The target, a DUF5753 domain-containing protein from Nocardiopsaceae: MELHDPRVTYLRDLQRALADRQLGSKLAQTMHRGELTPTLCCDPYLGQAAVRVEDDQFTFLGVTTARVRVSVTRPEECVNELIRQRAGRTIST

The starting binder, an antibody Fv: VH: EVQLQQSGPVLVKPGASVKISCKASGYTFTYYPMHWVRQSNGKSLEWIGRILPLVGMASYKHNFKDKASLTVDKSSSTAYMELHSLTSEDSAVYYCARASFDYWGQGTTLTVSS VL: QAVVTQESALTTSPGETVTLTCRSSTGFESPGQSVNWVQEKPDHLFTGLIAGTTKRVPGVPARFSGSLIGDKAALTITGAQTEDEAIYFCALWDDNLNVFGGGTKLTVL

This is the structural model for those sequences.
Amino acid sequence: MELHDPRVTYLRDLQRALADRQLGSKLAQTMHRGELTPTLCCDPYLGQAAVRVEDDQFTFLGVTTARVRVSVTRPEECVNELIRQRAGRTIST
Amino acid sequence: EVQLQQSGPVLVKPGASVKISCKASGYTFTYYPMHWVRQSNGKSLEWIGRILPLVGMASYKHNFKDKASLTVDKSSSTAYMELHSLTSEDSAVYYCARASFDYWGQGTTLTVSS
Amino acid sequence: QAVVTQESALTTSPGETVTLTCRSSTGFESPGQSVNWVQEKPDHLFTGLIAGTTKRVPGVPARFSGSLIGDKAALTITGAQTEDEAIYFCALWDDNLNVFGGGTKLTVL
């Protein structure tokens, strides 16, 4: 009997939102704080951002801040933020 | 409301290069990839590639990577495709389309004739 | 790598329900995939119908719907109208590539 991890469900929702803009991602297990943790590894266009779920929020490392957080109920907003943070690393106008 | 307006038809000789424009309006240009597609005689569609305007990075279908160059001008919300070393086999109608192919430009007819 | 296959032609009558299908050699069950449906009318007029597999593009008539049925993506026209006579393409986005099907010519008689 397998238990479904709700973090995996939320990350698959984000993966669908990325795919709807034709941006790639892969769902993987990565070591985080000593534990294999579901992680969405995003498209190189997004700087290969690694997104995890903590406290019902998508979390990933921003340009100049420690962590960026977006509610798991707003995967489309998380896509916008991933794009925004990626652009912040390139100085363009 | 979303509109993609392409540049007009082009007639050139073999070996030339051309640059096709696609001006976007009615949405946040930088947050949506822009795709380029061509339709040749016989109604088939070929995906050429895409660009994410906010970062300016493009990727291409393998057979187009030496044929096409995608760029954007974020200040004018305009995407460009330059086509190189044209042959008669490149004669087609070329389209820009927003990601998910929900909105399309009107097409740009390219004729390569000797 | 994926091969996307559509019916070459279908015929229906006004008021009938018709379903166009789109099959991928790699299937449609990955959340990393997206299927889009596009209509081509005469003089190269392309309009998006369905984005993200099931989402109707704003302004598209409610008679158009997208779904997954078994191992296929489907575009269903409930109550076809004569102006629906067109060529319909599906596009599969998967693994950073877009692949178009060959298009289905729908005739409404």
């Amino acid at each position: 009997m397998e238990l479904h991890d709700p973090r995996v469900t939320y990350l698959r929702d984000l993966q669908r939102a990325l795919a709807d803009r034709q941006l790639g991602s892969k769902l993987a297990q990565t070591m985080h704080r000593g534990e294999l943790t579901p992680t969405l590894c995003c498209d190189p266009y997004l700087g290969q951002a690694a997104v995890r779920v903590e406290d019902d929020q998508f979390t990933f490392l921003g340009v100049t801040t420690a962590r960026v957080r977006v509610s798991v109920t707003r995967p489309e907003e998380c896509v916008n933020e991933l794009i925004r943070q990626r652009a912040g690393r390139t100085i363009s106008t | 409301e979303v509109q993609l307006q392409q540049s007009g038809p082009v007639l050139v000789k073999p070996g030339a290069s051309v640059k096709i424009s696609c001006k976007a309006s009615g949405y946040t240009f930088t947050y949506y990839p822009m795709h380029w597609v061509r339709q040749s005689n016989g109604k088939s569609l070929e995906w050429i590639g895409r660009i994410l305007p906010l970062v300016g990075m493009a990727s291409y279908k393998h057979n187009f990577k030496d044929k096409a160059s995608l760029t954007v001008d974020k200040s004018s919300s305009t995407a460009y495709m330059e086509l190189h070393s044209l042959t008669s086999e490149d004669s087609a109608v070329y389209y820009c389309a927003r990601a998910s192919f929900d909105y399309w430009g009107q097409g740009t007819t390219l004729t390569v004739s000797s | 790598q994926a091969v996307v296959t559509q019916e070459s032609a279908l015929t229906t009558s006004p008021g009938e329900t018709v379903t166009l299908t789109c099959r991928s050699s790699t299937g449609f069950e990955s959340p990393g995939q997206s299927v889009n449906w596009v209509q081509e009318k005469p003089d190269h007029l392309f309009t998006g119908l369905i984005a993200g597999t099931t989402k109707r593009v704003p302004g598209v008539p409610a008679r158009f719907s997208g779904s997954l049925i078994g191992d296929k993506a489907a575009l269903t026209i409930t109550g076809a109208q004569t102006e629906d006579e067109a060529i319909y393409f599906c596009a599969l986005w998967d693994d950073n590539l877009n692949v178009f099907g060959g298009g289905t010519k729908l005739t409404v008689l």

Binder residues carry the label VH or VL and are numbered sequentially along each chain, while unlabelled residues belong to the target. Every structure and every effect on binding described here was computed, not measured.

The site centred on the end of a target helix and the loop after it, from Q15 to L23. VH H35, VH R50, VH S100, VL W93 and VL N98 gathered around Q22, and VL K55 formed a salt bridge with D20. To one side, the VH loops reached Y45 and a second helix carrying I83, R86 and A87. Each mutant was built on the best design so far, called the parent, and compared with it.

With VL N36F, the predicted interface was better than that of the starting design. The asparagine in CDR-L1 had only grazed Q22, whereas the phenylalanine packed against both D20 and Q22, probably filling space left empty by the smaller side chain. VL S34 also gained a hydrogen bond to D20, and VL K55 a salt bridge with E76. This mutant became the parent.

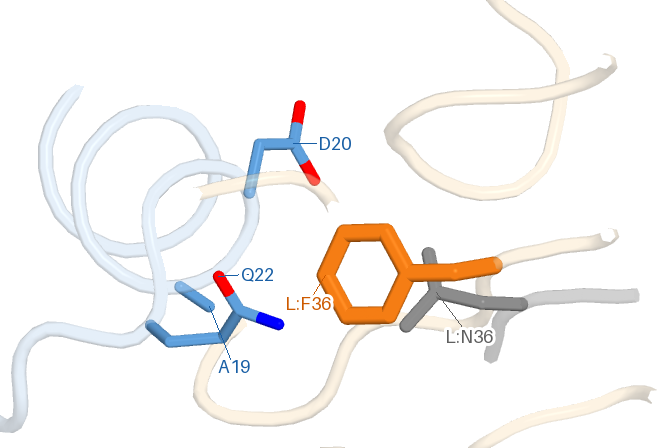
VL N36F, with the old side chain in gray, the new one in orange and target residues A19, D20 and Q22 in blue. Here and below, any dashes link polar atoms that lie close in one sampled model; the text goes by what most predictions agree on, which may be fewer bonds.

When VH S100H/VL G52A was put into the binder, predicted affinity fell sharply. The serine had hydrogen-bonded to the backbone of D20 and, through its own backbone, to Q22, while the glycine lay just within reach of D20. The mutant could not be placed reliably on the target, so its contacts were unknown. Crowding by larger side chains was plausible, but neither edit could be singled out, and both were dropped.

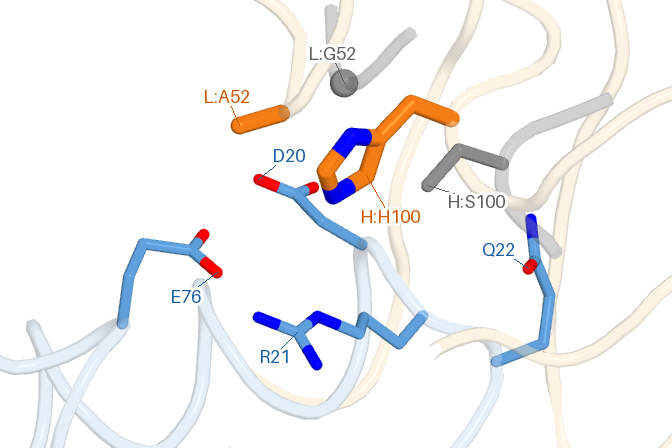
VH S100H/VL G52A, shown with target residues D20, R21, Q22 and E76.

As a result of VL F36H, modelled affinity was lost. Histidine still lay against D20 and Q22, while elsewhere VH A99 left R21 and contacts appeared at P44 and Y45. Touching the same residues was apparently not enough, and the larger, nonpolar ring may have fitted this space better. The parent kept phenylalanine.

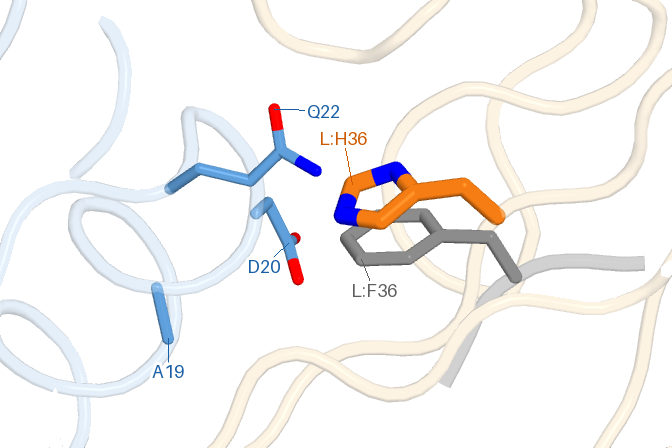
VL F36H beside target residues A19, D20 and Q22.

The VH L52F mutant was predicted to bind about as well as the parent. Leucine and phenylalanine at this CDR-H2 position both rested against Y45, and VH A99 lost its packing with R21. The ring found no new partner in this background, and the edit was not kept.

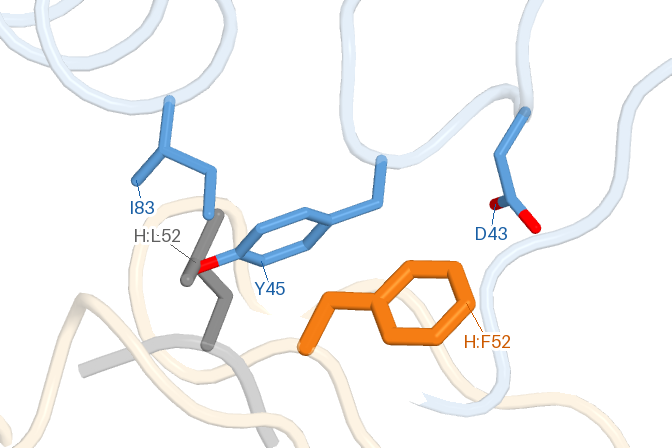
VH L52F, shown with target residues D43, Y45 and I83.

The model suggested that VL F36T/G52K greatly hindered recognition of the target. The lysine reached D20 and formed a salt bridge with E76, but VL K55 lost its own bridge to that glutamate. The threonine, meanwhile, made no lasting contact where the ring had covered D20 and Q22. The pair seemed to give up packing merely to exchange one salt bridge for another, and it was discarded.

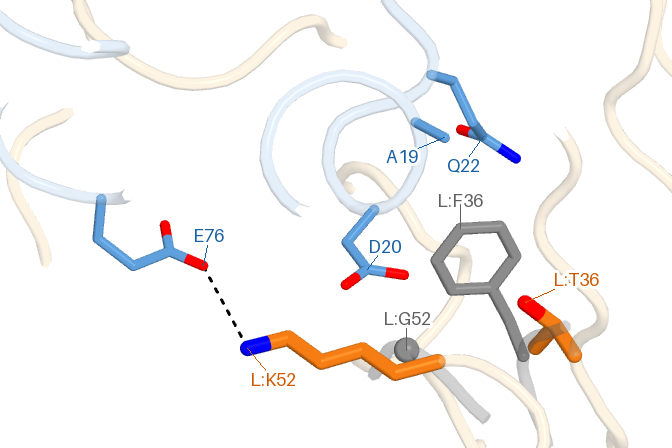
VL F36T/G52K among target residues A19, D20, Q22 and E76.

With VL W93L, the computed interface was far worse than the parent's. The tryptophan in CDR-L3 had spanned A19, Q22 and L23, where the helix ran into the loop. No dependable structure emerged for the mutant complex, but a small, branched leucine probably could not replace that broad, flat surface. The parent stayed unchanged.

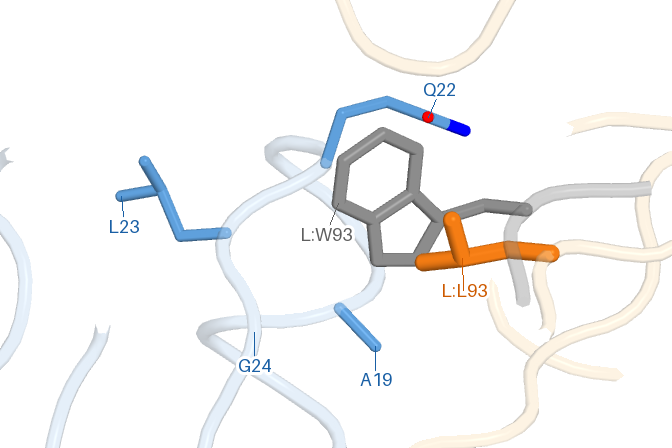
VL W93L, shown with target residues A19, Q22, L23 and G24.

When VH F101H was introduced, expected affinity fell. The phenylalanine in CDR-H3 had scarcely met Q22, and histidine both packed against it and hydrogen-bonded to it. However, VL N98 lost its hydrogen bond to the same residue. Burying a polar group costs it its contacts with water, and a bond that only replaced another may not have repaid that cost. The edit was set aside.

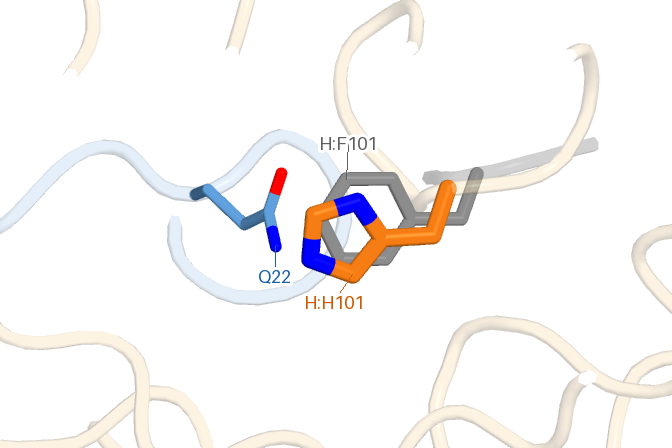
VH F101H beside target residue Q22.

As a result of VL A51S, predicted affinity was neither gained nor lost. This framework alanine had only brushed D20, and serine held no steady contact. VH L54 picked up I83 while VL S34 stopped packing against D20. A hydroxyl at this marginal position seemed to offer little, so alanine stayed.

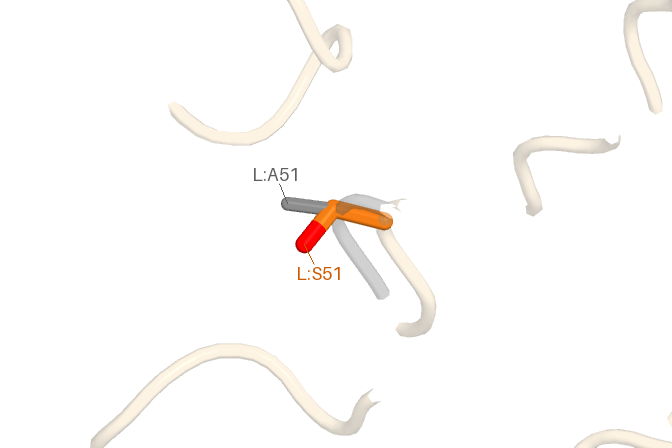
VL A51S, with no target residue near enough to be drawn.

The VH Y32T/VL W93F mutant was predicted to bind better. Phenylalanine kept the tryptophan's contacts with A19, Q22 and L23 and added G24, whose backbone gained a hydrogen bond from VL N96. Threonine gave up the tyrosine's packing against R21 and only skimmed Y45. Elsewhere, VH H35 and VH S100 lost hydrogen bonds to Q22, while VH Y31 reached A87 and VH M57 reached P44. Set beside the leucine result, this suggested that VL 93 needed an aromatic ring, though the gain could not be divided between the edits. Both passed into the new parent.

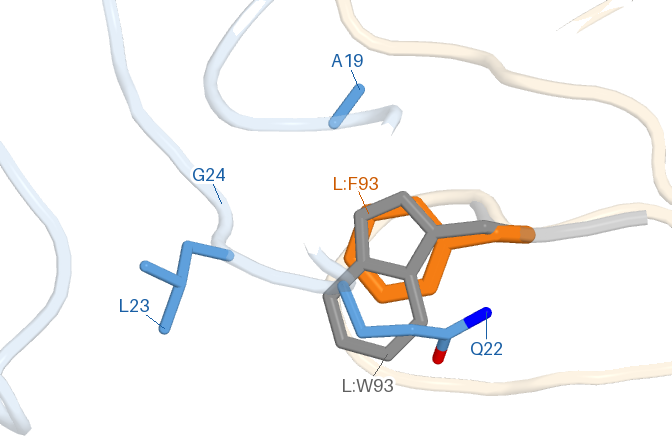
VL W93F, shown with target residues A19, Q22, L23 and G24.

The model suggested that VL P31A had little effect on recognition. Alanine no longer packed against R16, but it kept R12, Q15 and the backbone-to-backbone hydrogen bond with R16. That bond did not require the proline ring, which may explain the tolerance. The parent retained proline.

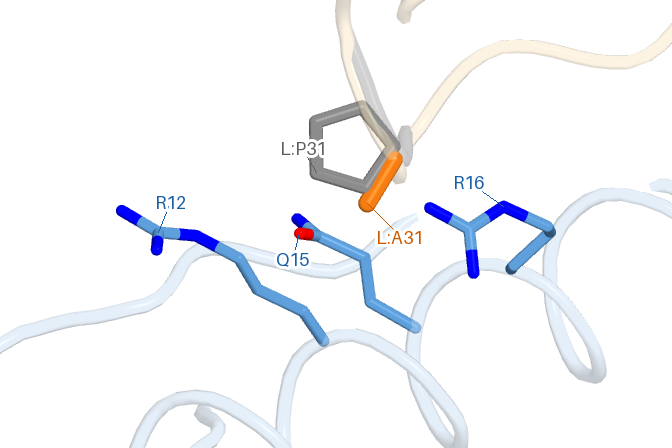
VL P31A beside target residues R12, Q15 and R16.

With VL S30D, the predicted interface was about equal to the parent's. Serine had no stable contact with the target, and aspartate only just reached Q15. Although that helix carried R12 and R16, the new negative charge formed no salt bridge with either. The edit was not carried forward.

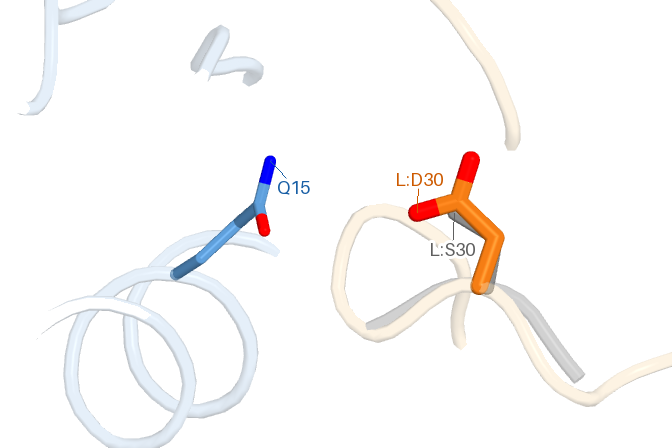
VL S30D, shown with target residue Q15.

When VL S34M was put into the binder, computed affinity fell steeply. Serine had packed against A19 and hydrogen-bonded to D20. Methionine kept A19 and reached R16, but had no hydroxyl to offer the aspartate. VL P31 also lost its backbone bond with R16, and the VH contacts around Y45 rearranged. The position appeared to suit a small hydrogen-bond donor, and serine stayed.

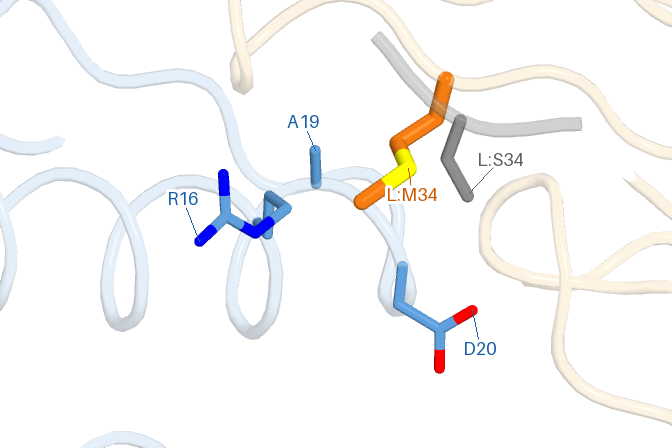
VL S34M among target residues R16, A19 and D20.

After VH P33F, modelled affinity was essentially unchanged. The proline in CDR-H1 had made only glancing contact with R21, whereas phenylalanine lay against Q22, L23 and Y45. VH R50 exchanged a salt bridge with D43 for a hydrogen bond to Q22, and Y45 swapped VH T30 and VH L54 for VH M57 and VH S59. Gains and losses may have cancelled, and the edit was left out.

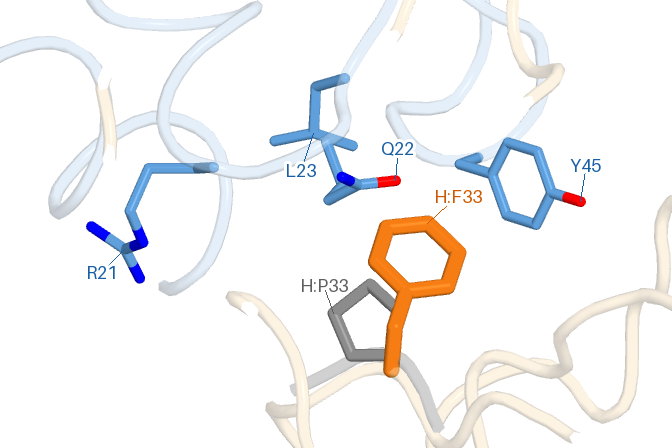
VH P33F, shown with target residues R21, Q22, L23 and Y45.

The VH L52F mutant, now built on the parent carrying VH Y32T/VL W93F, was predicted to bind better. As before, both side chains packed against Y45. This time VH R50 left D43 to pack against and hydrogen-bond with Q22, VH V55 gained R86, and VH T30 and VH L54 let go of Y45. Since the same edit had been neutral earlier, its benefit probably depended on how the surrounding loops settled. This mutant became the parent.

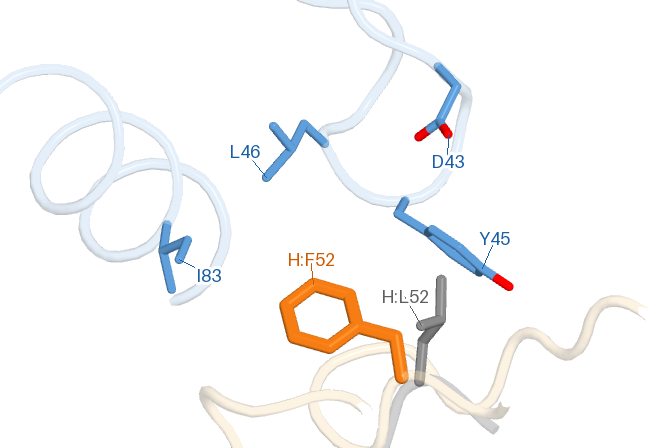
VH L52F among target residues D43, Y45, L46 and I83.

The model suggested that VH P33F, repeated on this new parent, did not appreciably affect recognition. Proline now packed against Q22 itself. Phenylalanine added L23 and Y45, but VH R50 and VH A99 both lost their packing with Q22. The ring seemed to win contact at its neighbours' expense, and proline remained.

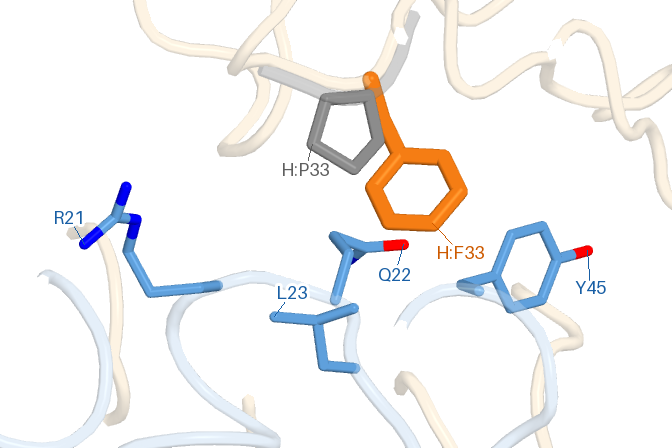
VH P33F beside target residues R21, Q22, L23 and Y45.

With the reversion VH T32Y, the predicted interface was worse than the parent's. Neither residue held a steady target contact, so direct interactions did not explain the result. The effect may have passed through neighbouring loops, since VH R50 lost packing with Q22, VH V55 lost R86, and VH S59 lost its backbone bond to Y45. This single edit indicated that threonine contributed in its own right in this background, and it was kept.

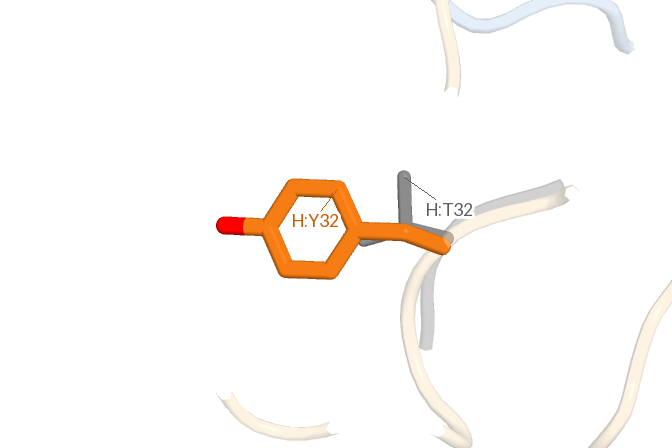
VH T32Y, with no target residue close enough to appear.

When VL G52K was introduced alone, expected affinity fell. Where glycine had hardly reached D20, lysine packed against it and paired with E76. In exchange, VL K55 lost its salt bridge with D20, and VL F36 lost both D20 and Q22. The charge suited this acidic patch, but the long side chain apparently disturbed residues that already served it. Glycine stayed.

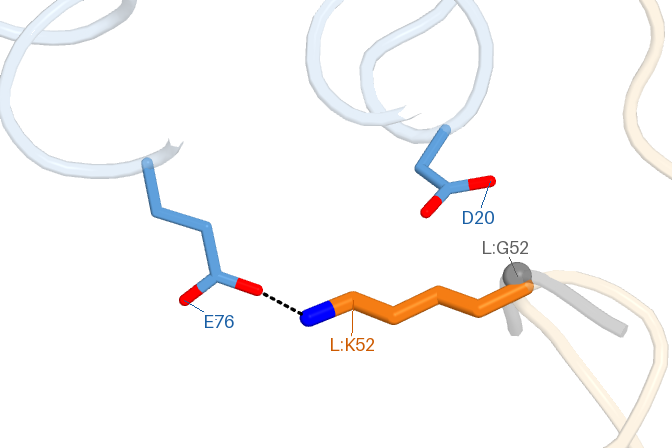
VL G52K, shown with target residues D20 and E76.

As a result of VH P33F/VL P31A, predicted affinity was lost, although each edit alone had been about neutral. Phenylalanine again covered Q22, L23 and Y45, and alanine kept the proline's contacts and added Q15. VH R50 released Q22 and VH V55 released Y45, while VH H35 and VH S100 regained hydrogen bonds. These exchanges did not clearly explain the decline, though removing two prolines might have loosened the loops. The pair was not adopted.

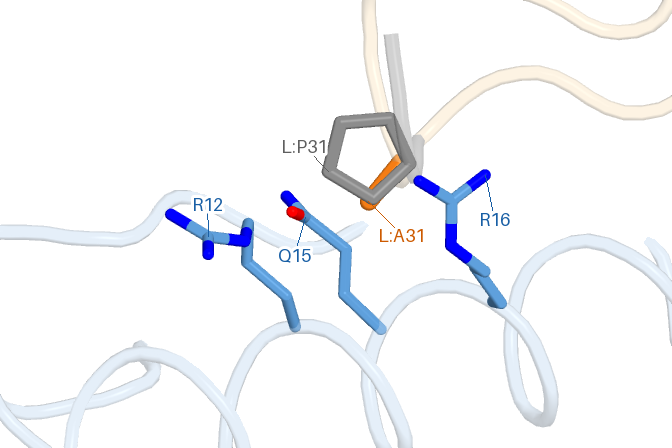
VL P31A, shown with target residues R12, Q15 and R16.

The best design overall carried VH Y32T/L52F and VL N36F/W93F, and was predicted to bind far better than the start: VH: EVQLQQSGPVLVKPGASVKISCKASGYTFTYTPMHWVRQSNGKSLEWIGRIFPLVGMASYKHNFKDKASLTVDKSSSTAYMELHSLTSEDSAVYYCARASFDYWGQGTTLTVSS VL: QAVVTQESALTTSPGETVTLTCRSSTGFESPGQSVFWVQEKPDHLFTGLIAGTTKRVPGVPARFSGSLIGDKAALTITGAQTEDEAIYFCALFDDNLNVFGGGTKLTVL

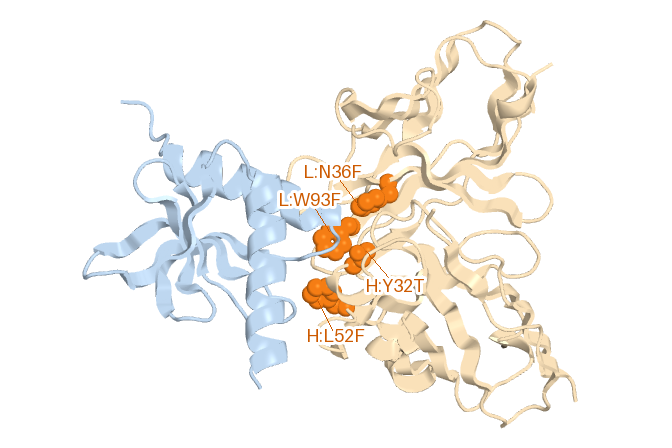
The whole final complex, with the target in pale blue, the binder in pale orange and the side chains that differ from the start as orange spheres.

Taken together, the predictions favored a binder that enclosed the stretch from A19 to L23 with aromatic rings, using phenylalanine at VL 36 and VL 93, while VH R50 and VL N98 supplied hydrogen bonds to Q22. At the acidic patch they favored a small donor, VL S34, for D20 and a positive charge, VL K55, shared between D20 and E76. Further along the helix, VL P31 held R16 through its backbone. On the other flank, Y45 was met by the nonpolar VH F52, VH V55 and VH M57 and by hydrogen bonds from VH S59, while VH Y31 and VH L54 covered the helix from I83 to A87. Threonine was preferred to tyrosine at VH 32 even without a steady contact.

The predictions went against a polar residue at VL 36, leucine at VL 93, long side chains at VL 34 or VL 52, and the enlarged pair VH S100H/VL G52A. They gave no reward to a histidine at VH 101 or a lysine at VL 52 whose new polar bond came at the cost of an existing one. They also favored judging each edit in its context, since VH L52F helped only on a later parent and two individually tolerated proline replacements were harmful together.